Nanobody edits at the surface of an Imm33-like domain

The site on this Imm33-like domain-containing protein posed a mixed chemical problem: nonpolar side chains that favor burial lay beside acidic and polar groups that need water or a hydrogen-bonding partner. All structures and outcomes here were computed predictions, with no experimental check.

Target: MNERQRLICERYDLAPQAPEPMIALATGSLAQSPIYGTRVELPENGTISWFIHCGEHSTAVDFYQPLCTEHLLELLPEVIDYLYLPSGTRFIIDRDGHEDVWQDPE

Starting nanobody: QVQLVESGGGLVQAGGSLRLSCVVSGSYDSYSSFGWYRQAPGKQRELVAAIDFLGRKYYVDSVKGRFTISKDNAKKTVYLQMNSLKPEDTADYFCNLERVSRGLQNVWGQGTQVTVSS

Co-folded model of the target and the binder:
Amino acid sequence: MNERQRLICERYDLAPQAPEPMIALATGSLAQSPIYGTRVELPENGTISWFIHCGEHSTAVDFYQPLCTEHLLELLPEVIDYLYLPSGTRFIIDRDGHEDVWQDPE
Amino acid sequence: QVQLVESGGGLVQAGGSLRLSCVVSGSYDSYSSFGWYRQAPGKQRELVAAIDFLGRKYYVDSVKGRFTISKDNAKKTVYLQMNSLKPEDTADYFCNLERVSRGLQNVWGQGTQVTVSS
């Protein structure tokens, strides 16, 4: 966990949770804005809690692709600082510095 | 419809090498990613190595420089080459396929035991 990731969790008073080494990313959406992230509770035998897309969401079964989390450094570096936010987190960010982070109600 | 069968585990002395194989039967799409996980008794399952559909690889720090993940698309087989084995590598090793059809779904193999003696 780097300093920027720690500061984001502190900003929202949330306990850090390490990301899984795999994520779900809608790679076809990367040119769009804003950037959306949702972290669900990891299901039994599951490997992915983060779901990230840009712009318009789709329910197509192939909308998200499983990727190594480290590849976000190349594909979507803007989200790196947010990856330690815990399960239940949603965020909306853009490249102008706008940031909206919240927790889903139980 | 998709099944993963691991092989290549066994008992080896520290400093030795093993090559694990994971044969994939059935159909999977080109957006699938593969991983090798391990679990020792009383410990959480840990991703050891992965190769995503774009060909990018991940290794957990404890195995970097010692383990290599690869795949042979013609044989539908994923490999884990494990060199310079240490007693702390002792675990049950599982192949995993993350596939896109019907959304993101994991398919797990049954596992193959690796035991590294000192």
């Amino acid at each position: 966990m780097n300093e920027r990731q720690r500061l984001i969790c502190e900003r929202y008073d949330l306990a850090p949770q390490a990301p899984e080494p795999m994520i779900a990313l809608a790679t076809g959406s990367l040119a769009q804005s804003p950037i959306y992230g949702t972290r669900v509770e990891l299901p039994e035998n599951g490997t992915i809690s983060w779901f990230i897309h840009c712009g318009e969401h789709s329910t197509a079964v192939d909308f998200y692709q499983p990727l190594c989390t480290e590849h976000l450094l190349e594909l979507l570096p803007e989200v790196i600082d947010y990856l330690y936010l815990p399960s239940g987190t949603r965020f909306i960010i853009d490249r102008d510095g706008h940031e909206d982070v919240w927790q889903d109600p139980e | 419809q998709v099944q993963l069968v691991e092989s290549g585990g066994g008992l080896v002395q520290a400093g030795g090498s093993l090559r694990l194989s994971c044969v994939v039967s059935g159909s999977y799409d080109s957006y699938s990613s593969f991983g090798w996980y391990r679990q020792a008794p009383g410990k959480q399952r840990e991703l050891v190595a992965a190769i995503d559909f774009l060909g990018r690889k991940y290794y957990v720090d404890s195995v970097k420089g010692r383990f290599t993940i690869s795949k042979d698309n013609a044989k539908k087989t994923v490999y884990l080459q494990m060199n310079s084995l240490k007693p702390e590598d002792t675990a049950d090793y599982f192949c995993n396929l993350e596939r896109v059809s019907r959304g993101l779904q994991n398919v797990w193999g049954q596992g193959t035991q690796v035991t590294v003696s000192s």

Numbering ran sequentially along each chain, without an antibody scheme. Target residues are marked as such; all others belong to the binder. Each candidate was made from and compared with the reference, the best design up to that point.

Candidate 1 carried R56→T/N96→E/L104→W. In CDR2, R56 had touched target H71 and formed a salt bridge with target E74. In CDR3, N96 had grazed target T47, and L104 had packed against target A24, F51 and P66. Following these edits, the binder was predicted to bind much more weakly. T56 and E96 hydrogen-bonded to target H71 and T47, respectively, but the salt bridge and N106's bond to target T47 disappeared. W104 rested on target I48 instead, perhaps too bulky for the leucine's place.

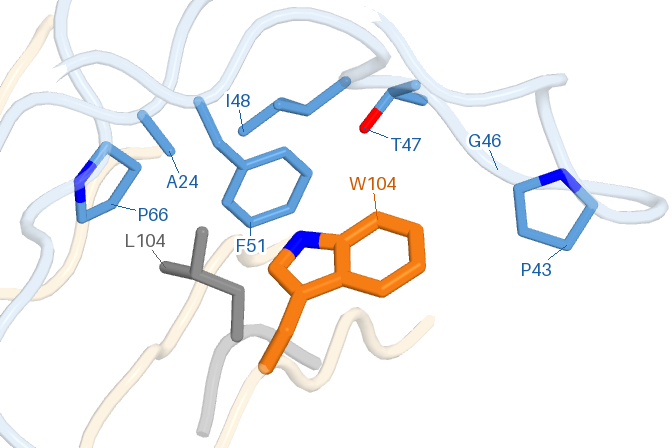
L104→W near target A24, I48, F51 and P66, with the old side chain gray, the new one orange and target residues blue. These views use one predicted model apiece and draw its polar contacts as dashes; the discussion ignores those that don't recur across predictions.

Candidate 2 carried A50→L/R102→Y/G103→H. A50 in CDR2 had lightly touched target M22 and C68, and the CDR3 pair had skimmed target V61. With these edits, predicted binding weakened. L50 packed against target P21, M22 and C68, while Y102 and H103 offered little. Y58 lost target C68 and L104 lost target P66, suggesting that added bulk displaced existing contacts.

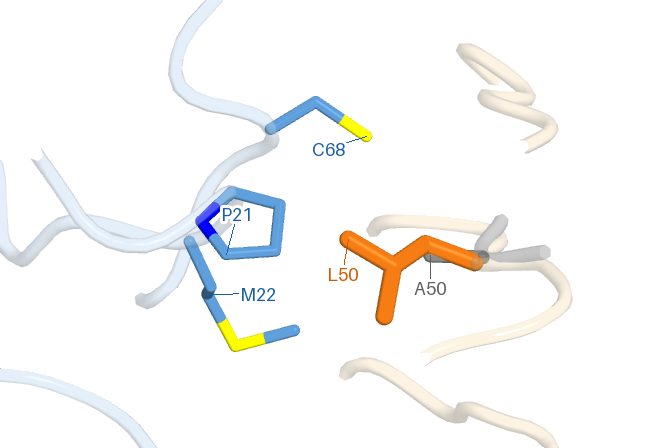
A50→L beside target P21, M22 and C68.

Candidate 3 carried L54→S/G103→S/L104→I. L54 in CDR2 had lain against target L67, G103 had brushed target V61, and L104 had covered target A24, F51 and P66. Computed affinity decreased relative to the reference. S54 only grazed target H71, and neither S103 nor I104 held a steady contact. Lost nonpolar burial was a plausible cause.

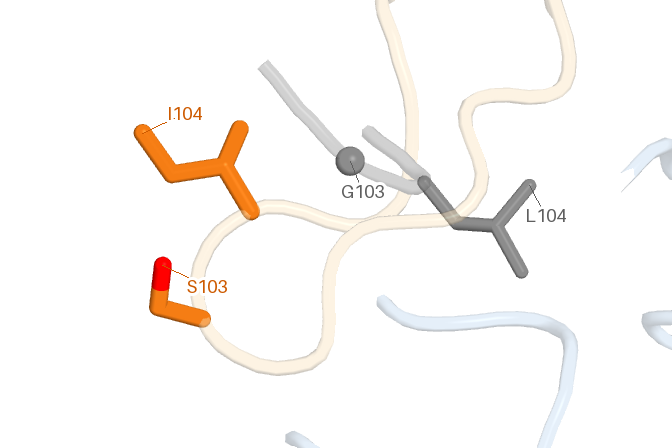
L104→I/G103→S, with the old binder laid onto the new pose and no target residue close enough to draw.

Candidate 4 carried A50→L/L54→V/Y58→I, all in CDR2. A50 had grazed target M22 and C68, L54 had met target L67, and Y58 had spanned target P21, C68 and E70. As a result of these edits, predicted affinity fell sharply. No reliable complex emerged, so contacts could not explain the decline.

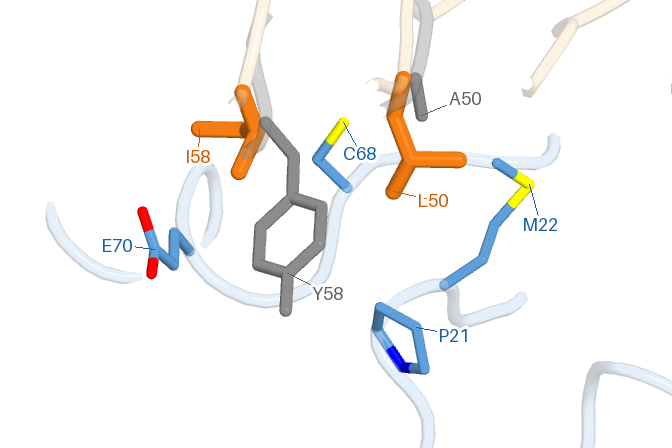
Y58→I/A50→L with target P21, M22, C68 and E70.

Candidate 5 carried S33→A/R56→S/G103→E. S33 in CDR1 had touched target P66 and hydrogen-bonded to its backbone, R56 had engaged target H71 and E74, and G103 had skimmed target V61. The modelled association was on par with the reference, which was retained. A33 and S56 kept their packing but lost the hydrogen bond and salt bridge, and E103 had no steady partner. Neither polar interaction appeared essential, although V100 may have compensated by shifting onto target A24, Y64 and Q65.

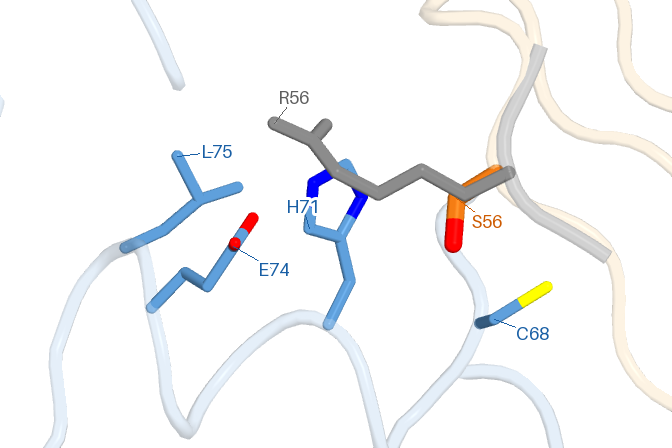
R56→S near target C68, H71 and E74.

Candidate 6 carried N96→S/E98→D/G103→D, all in CDR3. E98 had hydrogen-bonded to target T47 and packed against target I48 and P66; N96 and G103 had made only glancing contacts. Following these edits, the binder was expected to bind far more weakly. The shorter D98 kept the hydrogen bond without the packing, and S96 and D103 had no stable contacts. D52 also lost its bonds to target C68 and H71, suggesting a disturbance that spread to CDR2.

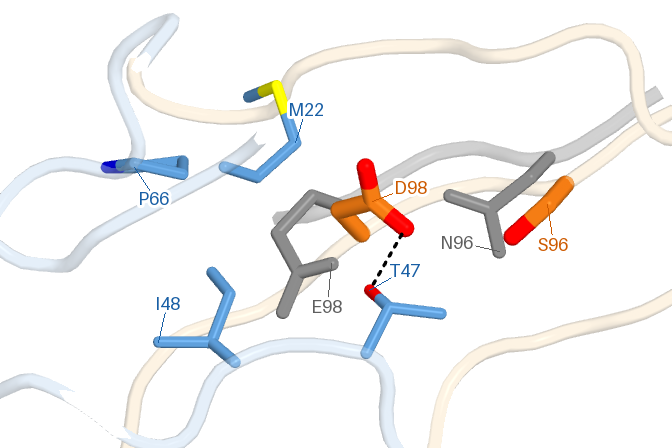
E98→D/N96→S near target T47, I48 and P66.

Candidate 7 carried S33→R/A50→P/Y58→S. S33 had bonded to the backbone of target P66, A50 had brushed target M22 and C68, and Y58 had covered target P21, C68 and E70. With these edits, predicted binding weakened greatly, and the binder had no dependable placement. Crowding by arginine, strand distortion by proline and loss of the ring were all possible causes.

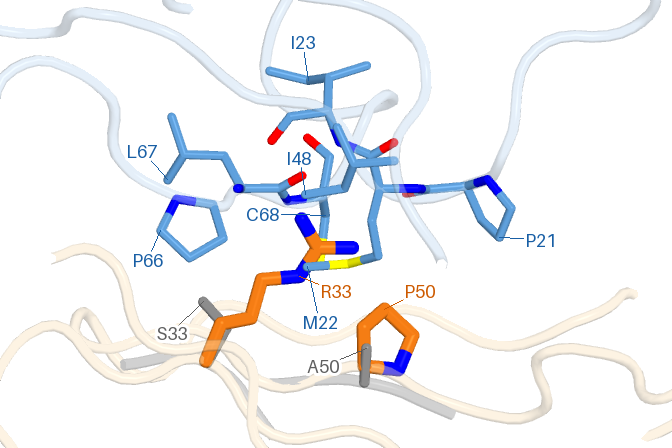
S33→R/A50→P laid onto the earlier pose, near target M22, P66 and C68.

Candidate 8 carried V100→I/S101→V/G103→R in CDR3. V100 had touched target D62, S101 had lacked a steady partner, and G103 had grazed target V61. Computed affinity increased, and this candidate became the reference. I100 packed against target A24, Y64, Q65 and P66, V101 brushed target V61, and R103 made no lasting contact. R102 gained a backbone-to-backbone hydrogen bond with target V61. Better seating of the loop probably outweighed L104's loss of target F51 and P66.

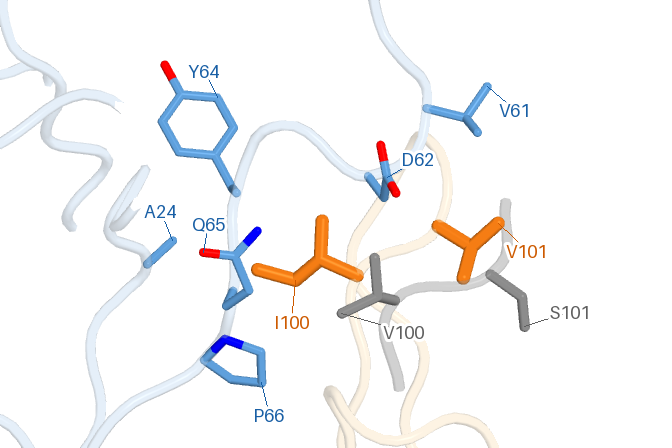
V100→I/S101→V with target A24, V61, Y64, Q65 and P66.

Candidate 9 carried E98→V/R102→G/N106→D in CDR3. E98 and N106 had each hydrogen-bonded to target T47, E98 had also touched target I48 and P66, and R102 had packed and bonded against target V61. As a result of these edits, predicted affinity rose, making this the reference. V98 rested on target P66, G102 preserved the backbone bond, and D106 bonded to the side chain and backbone of target T47. This arrangement may have satisfied the threonine while sparing the cost of burying a glutamate beside the proline.

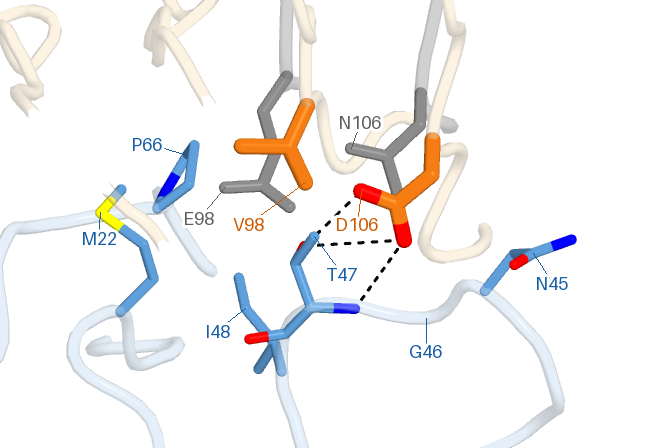
E98→V/N106→D with target G46, T47, I48 and P66.

Candidate 10 carried S33→D/Y58→F/D106→S. S33 had bonded to target P66, Y58 had covered target P21, C68 and E70, and D106 had engaged target T47. The modelled association was strongly disfavored relative to the reference. The docking was too uncertain to assign a cause, although an aspartate would be expected to repel a backbone carbonyl such as that of target P66.

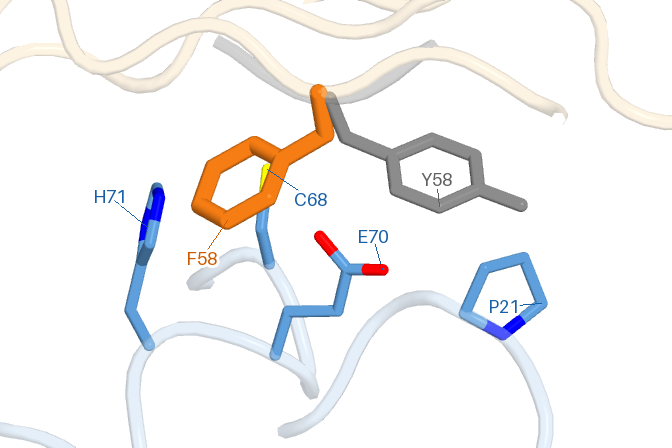
Y58→F laid onto the earlier pose, beside target P21, C68 and E70.

Candidate 11 carried Y31→Q/S33→K/F53→N. Y31 in CDR1 and F53 in CDR2 had touched target Q65, F53 had also met target L67, and S33 had bonded to target P66. Following these edits, the binder was predicted to bind much more weakly. Q31 made only faint contact, and N53 none that persisted. K33 stretched across target M22, P66, L67 and C68, while D52 lost its hold on the last two. The lysine may have crowded D52 and buried a charge, compounding the loss of aromatic packing.

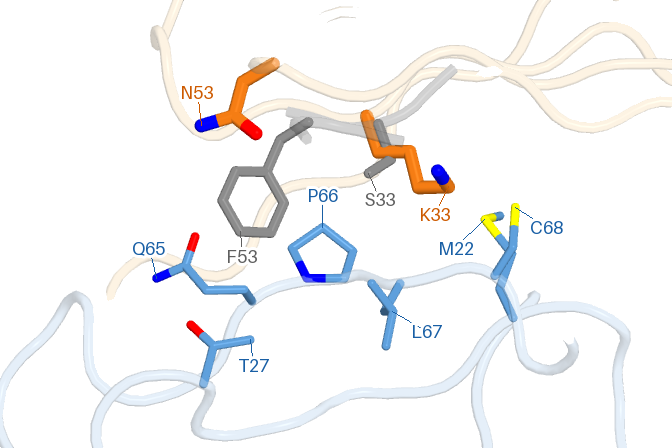
S33→K/F53→N with target M22, Q65, P66, L67 and C68.

Candidate 12 carried S33→P/R56→W/I100→M. S33 had bonded to target P66, R56 had engaged target H71 and E74, and I100 had covered target A24, Y64, Q65 and P66. With these edits, predicted binding held steady, and the reference stood. P33 touched target M22 and P66, W56 spread over target C68, E70, H71 and E74, and M100 kept target Y64 and P66. Added packing apparently offset the lost salt bridge and hydrogen bonds, including G102's to target V61.

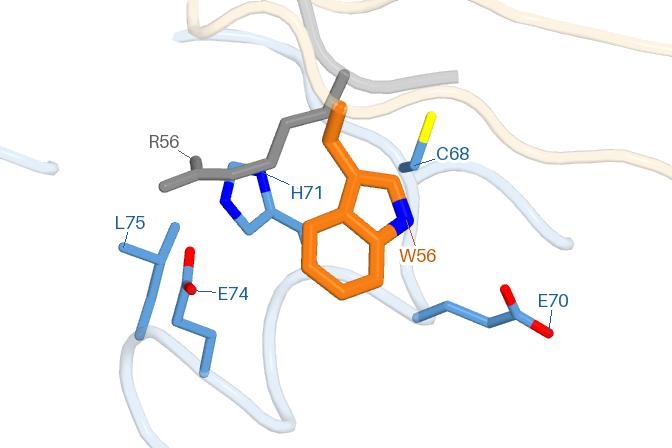
R56→W against target C68, E70, H71 and E74.

Candidate 13 carried D29→S/D52→E/Y58→W. D29 in CDR1 had lacked a steady contact. D52 had packed against target L67 and C68 and bonded to target H71 and the C68 backbone, while Y58 had covered target P21, C68 and E70. Computed affinity increased, and this candidate became the reference. E52 kept the aspartate's interactions and added packing on target H71. W58 gave up target P21 but hydrogen-bonded to target E70, R56 gained a bond to target H71, and S29 remained unengaged. The richer network along the target helix probably explained the gain.

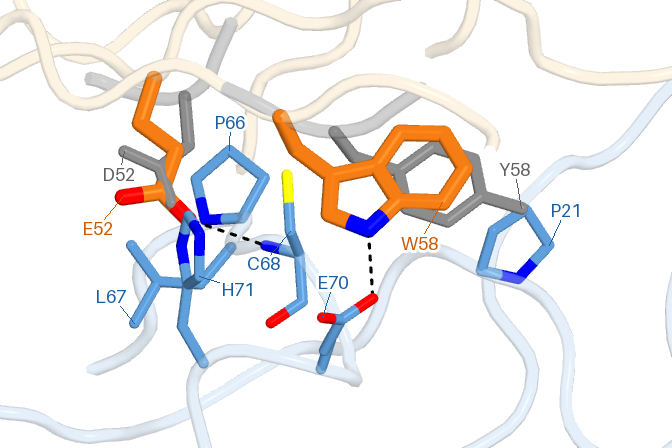
D52→E/Y58→W with target L67, C68, E70 and H71.

Candidate 14 carried Y31→W/R56→H/G102→S. Y31 had grazed target P66, R56 had bonded to target H71 and E74, and G102 had paired with the backbone of target V61. As a result of these edits, predicted affinity dropped steeply. The binder shifted, with W31 on target Q65, H56 on target C68 and H71, and S102 disengaged. Framework L47 lost target P21 and M22. Since the salt bridge had been dispensable earlier, the wider displacement seemed the likelier cause.

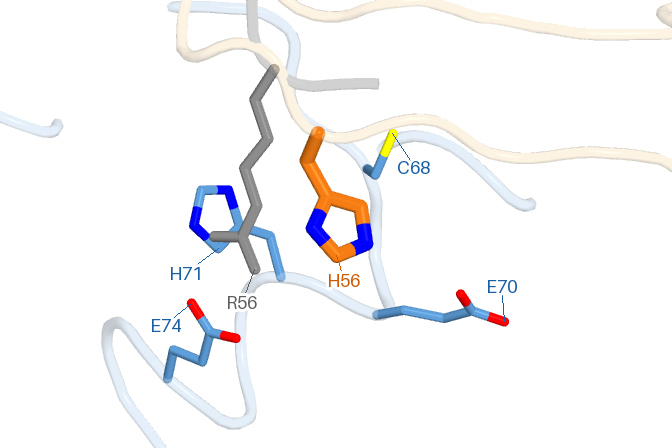
R56→H near target C68, E70, H71 and E74.

Candidate 15 carried A50→L/G102→F/D106→L. A50 had brushed target M22 and C68, G102 had bonded to target V61, and D106 had bonded to target T47. The modelled association was heavily disfavored relative to the reference. L50 packed against target P21 and M22, F102 against target V61, and L106 against target T47, but the hydrogen bonds at 102 and 106 vanished. Nonpolar contact seemed a poor substitute there. W58 also lost target C68, echoing the displacement seen with L50 in candidate 2.

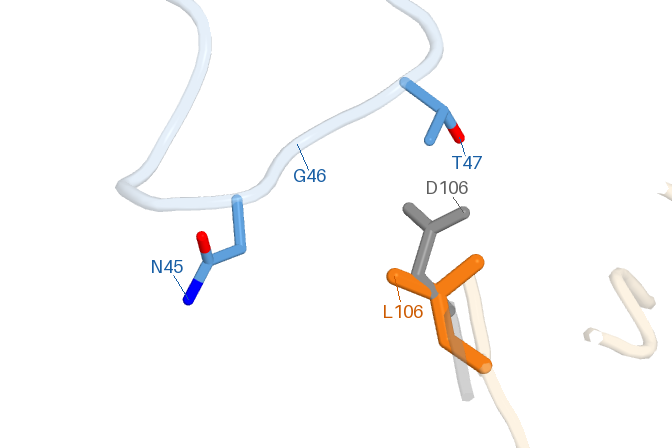
D106→L beside target N45, G46 and T47.

Candidate 16 carried S33→Y/E52→Y/R56→Y. S33 had bonded to the backbone of target P66, E52 to target H71 and the C68 backbone, and R56 to target H71 and E74. Following these edits, the binder was expected to bind far more weakly. Y33 packed against target M22 and P66, Y52 still bonded to target H71, and Y56 merely touched it. The backbone bonds and salt bridge were gone, probably because the rings could not reproduce that polar geometry.

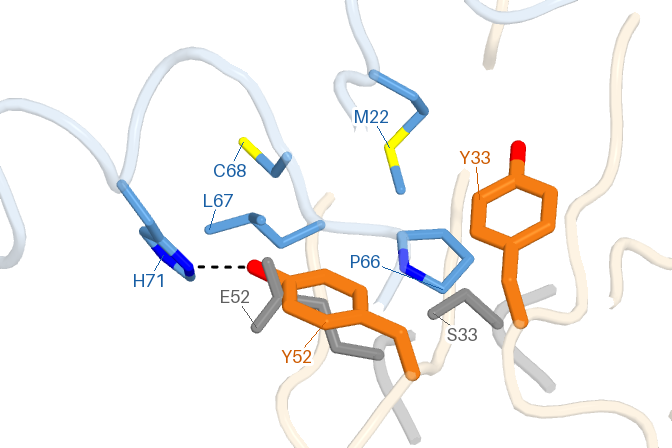
E52→Y/S33→Y with target M22, P66, L67, C68 and H71.

The best design was candidate 13, which accumulated D29→S/D52→E/Y58→W/E98→V/V100→I/S101→V/R102→G/G103→R/N106→D. It had a confidently modelled interface and was predicted to bind far better than the start.

Final nanobody: QVQLVESGGGLVQAGGSLRLSCVVSGSYSSYSSFGWYRQAPGKQRELVAAIEFLGRKWYVDSVKGRFTISKDNAKKTVYLQMNSLKPEDTADYFCNLVRIVGRLQDVWGQGTQVTVSS

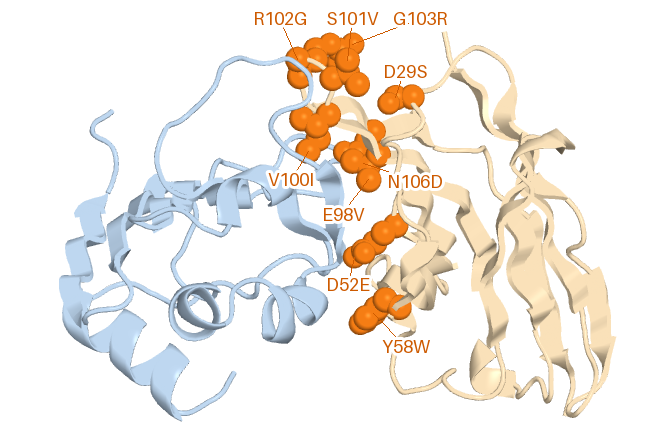
The final complex, with the target pale blue, the binder pale orange and side chains differing from the start as orange spheres.

Because edits came in groups, individual preferences remained inferences. The predictions favored nonpolar packing around the target's strands: L47 on target P21 and M22, F53 on target Q65 and L67, V98 and I100 around target P66, and L104 on target I48 and F51. They favored acidic hydrogen-bond acceptors at 52, facing target C68 and H71, and at 106, facing target T47. A large ring with a hydrogen-bond donor suited 58, beside target E70, and 102 could reach target V61 through its backbone alone. Arginine at 56 complemented target E74, although serine and tryptophan were tolerated. The predictions favored keeping 33 compact and uncharged, and avoiding leucine at 50, loss of the ring at 53 or 58, and nonpolar bulk in place of hydrogen bonds to the target's backbone.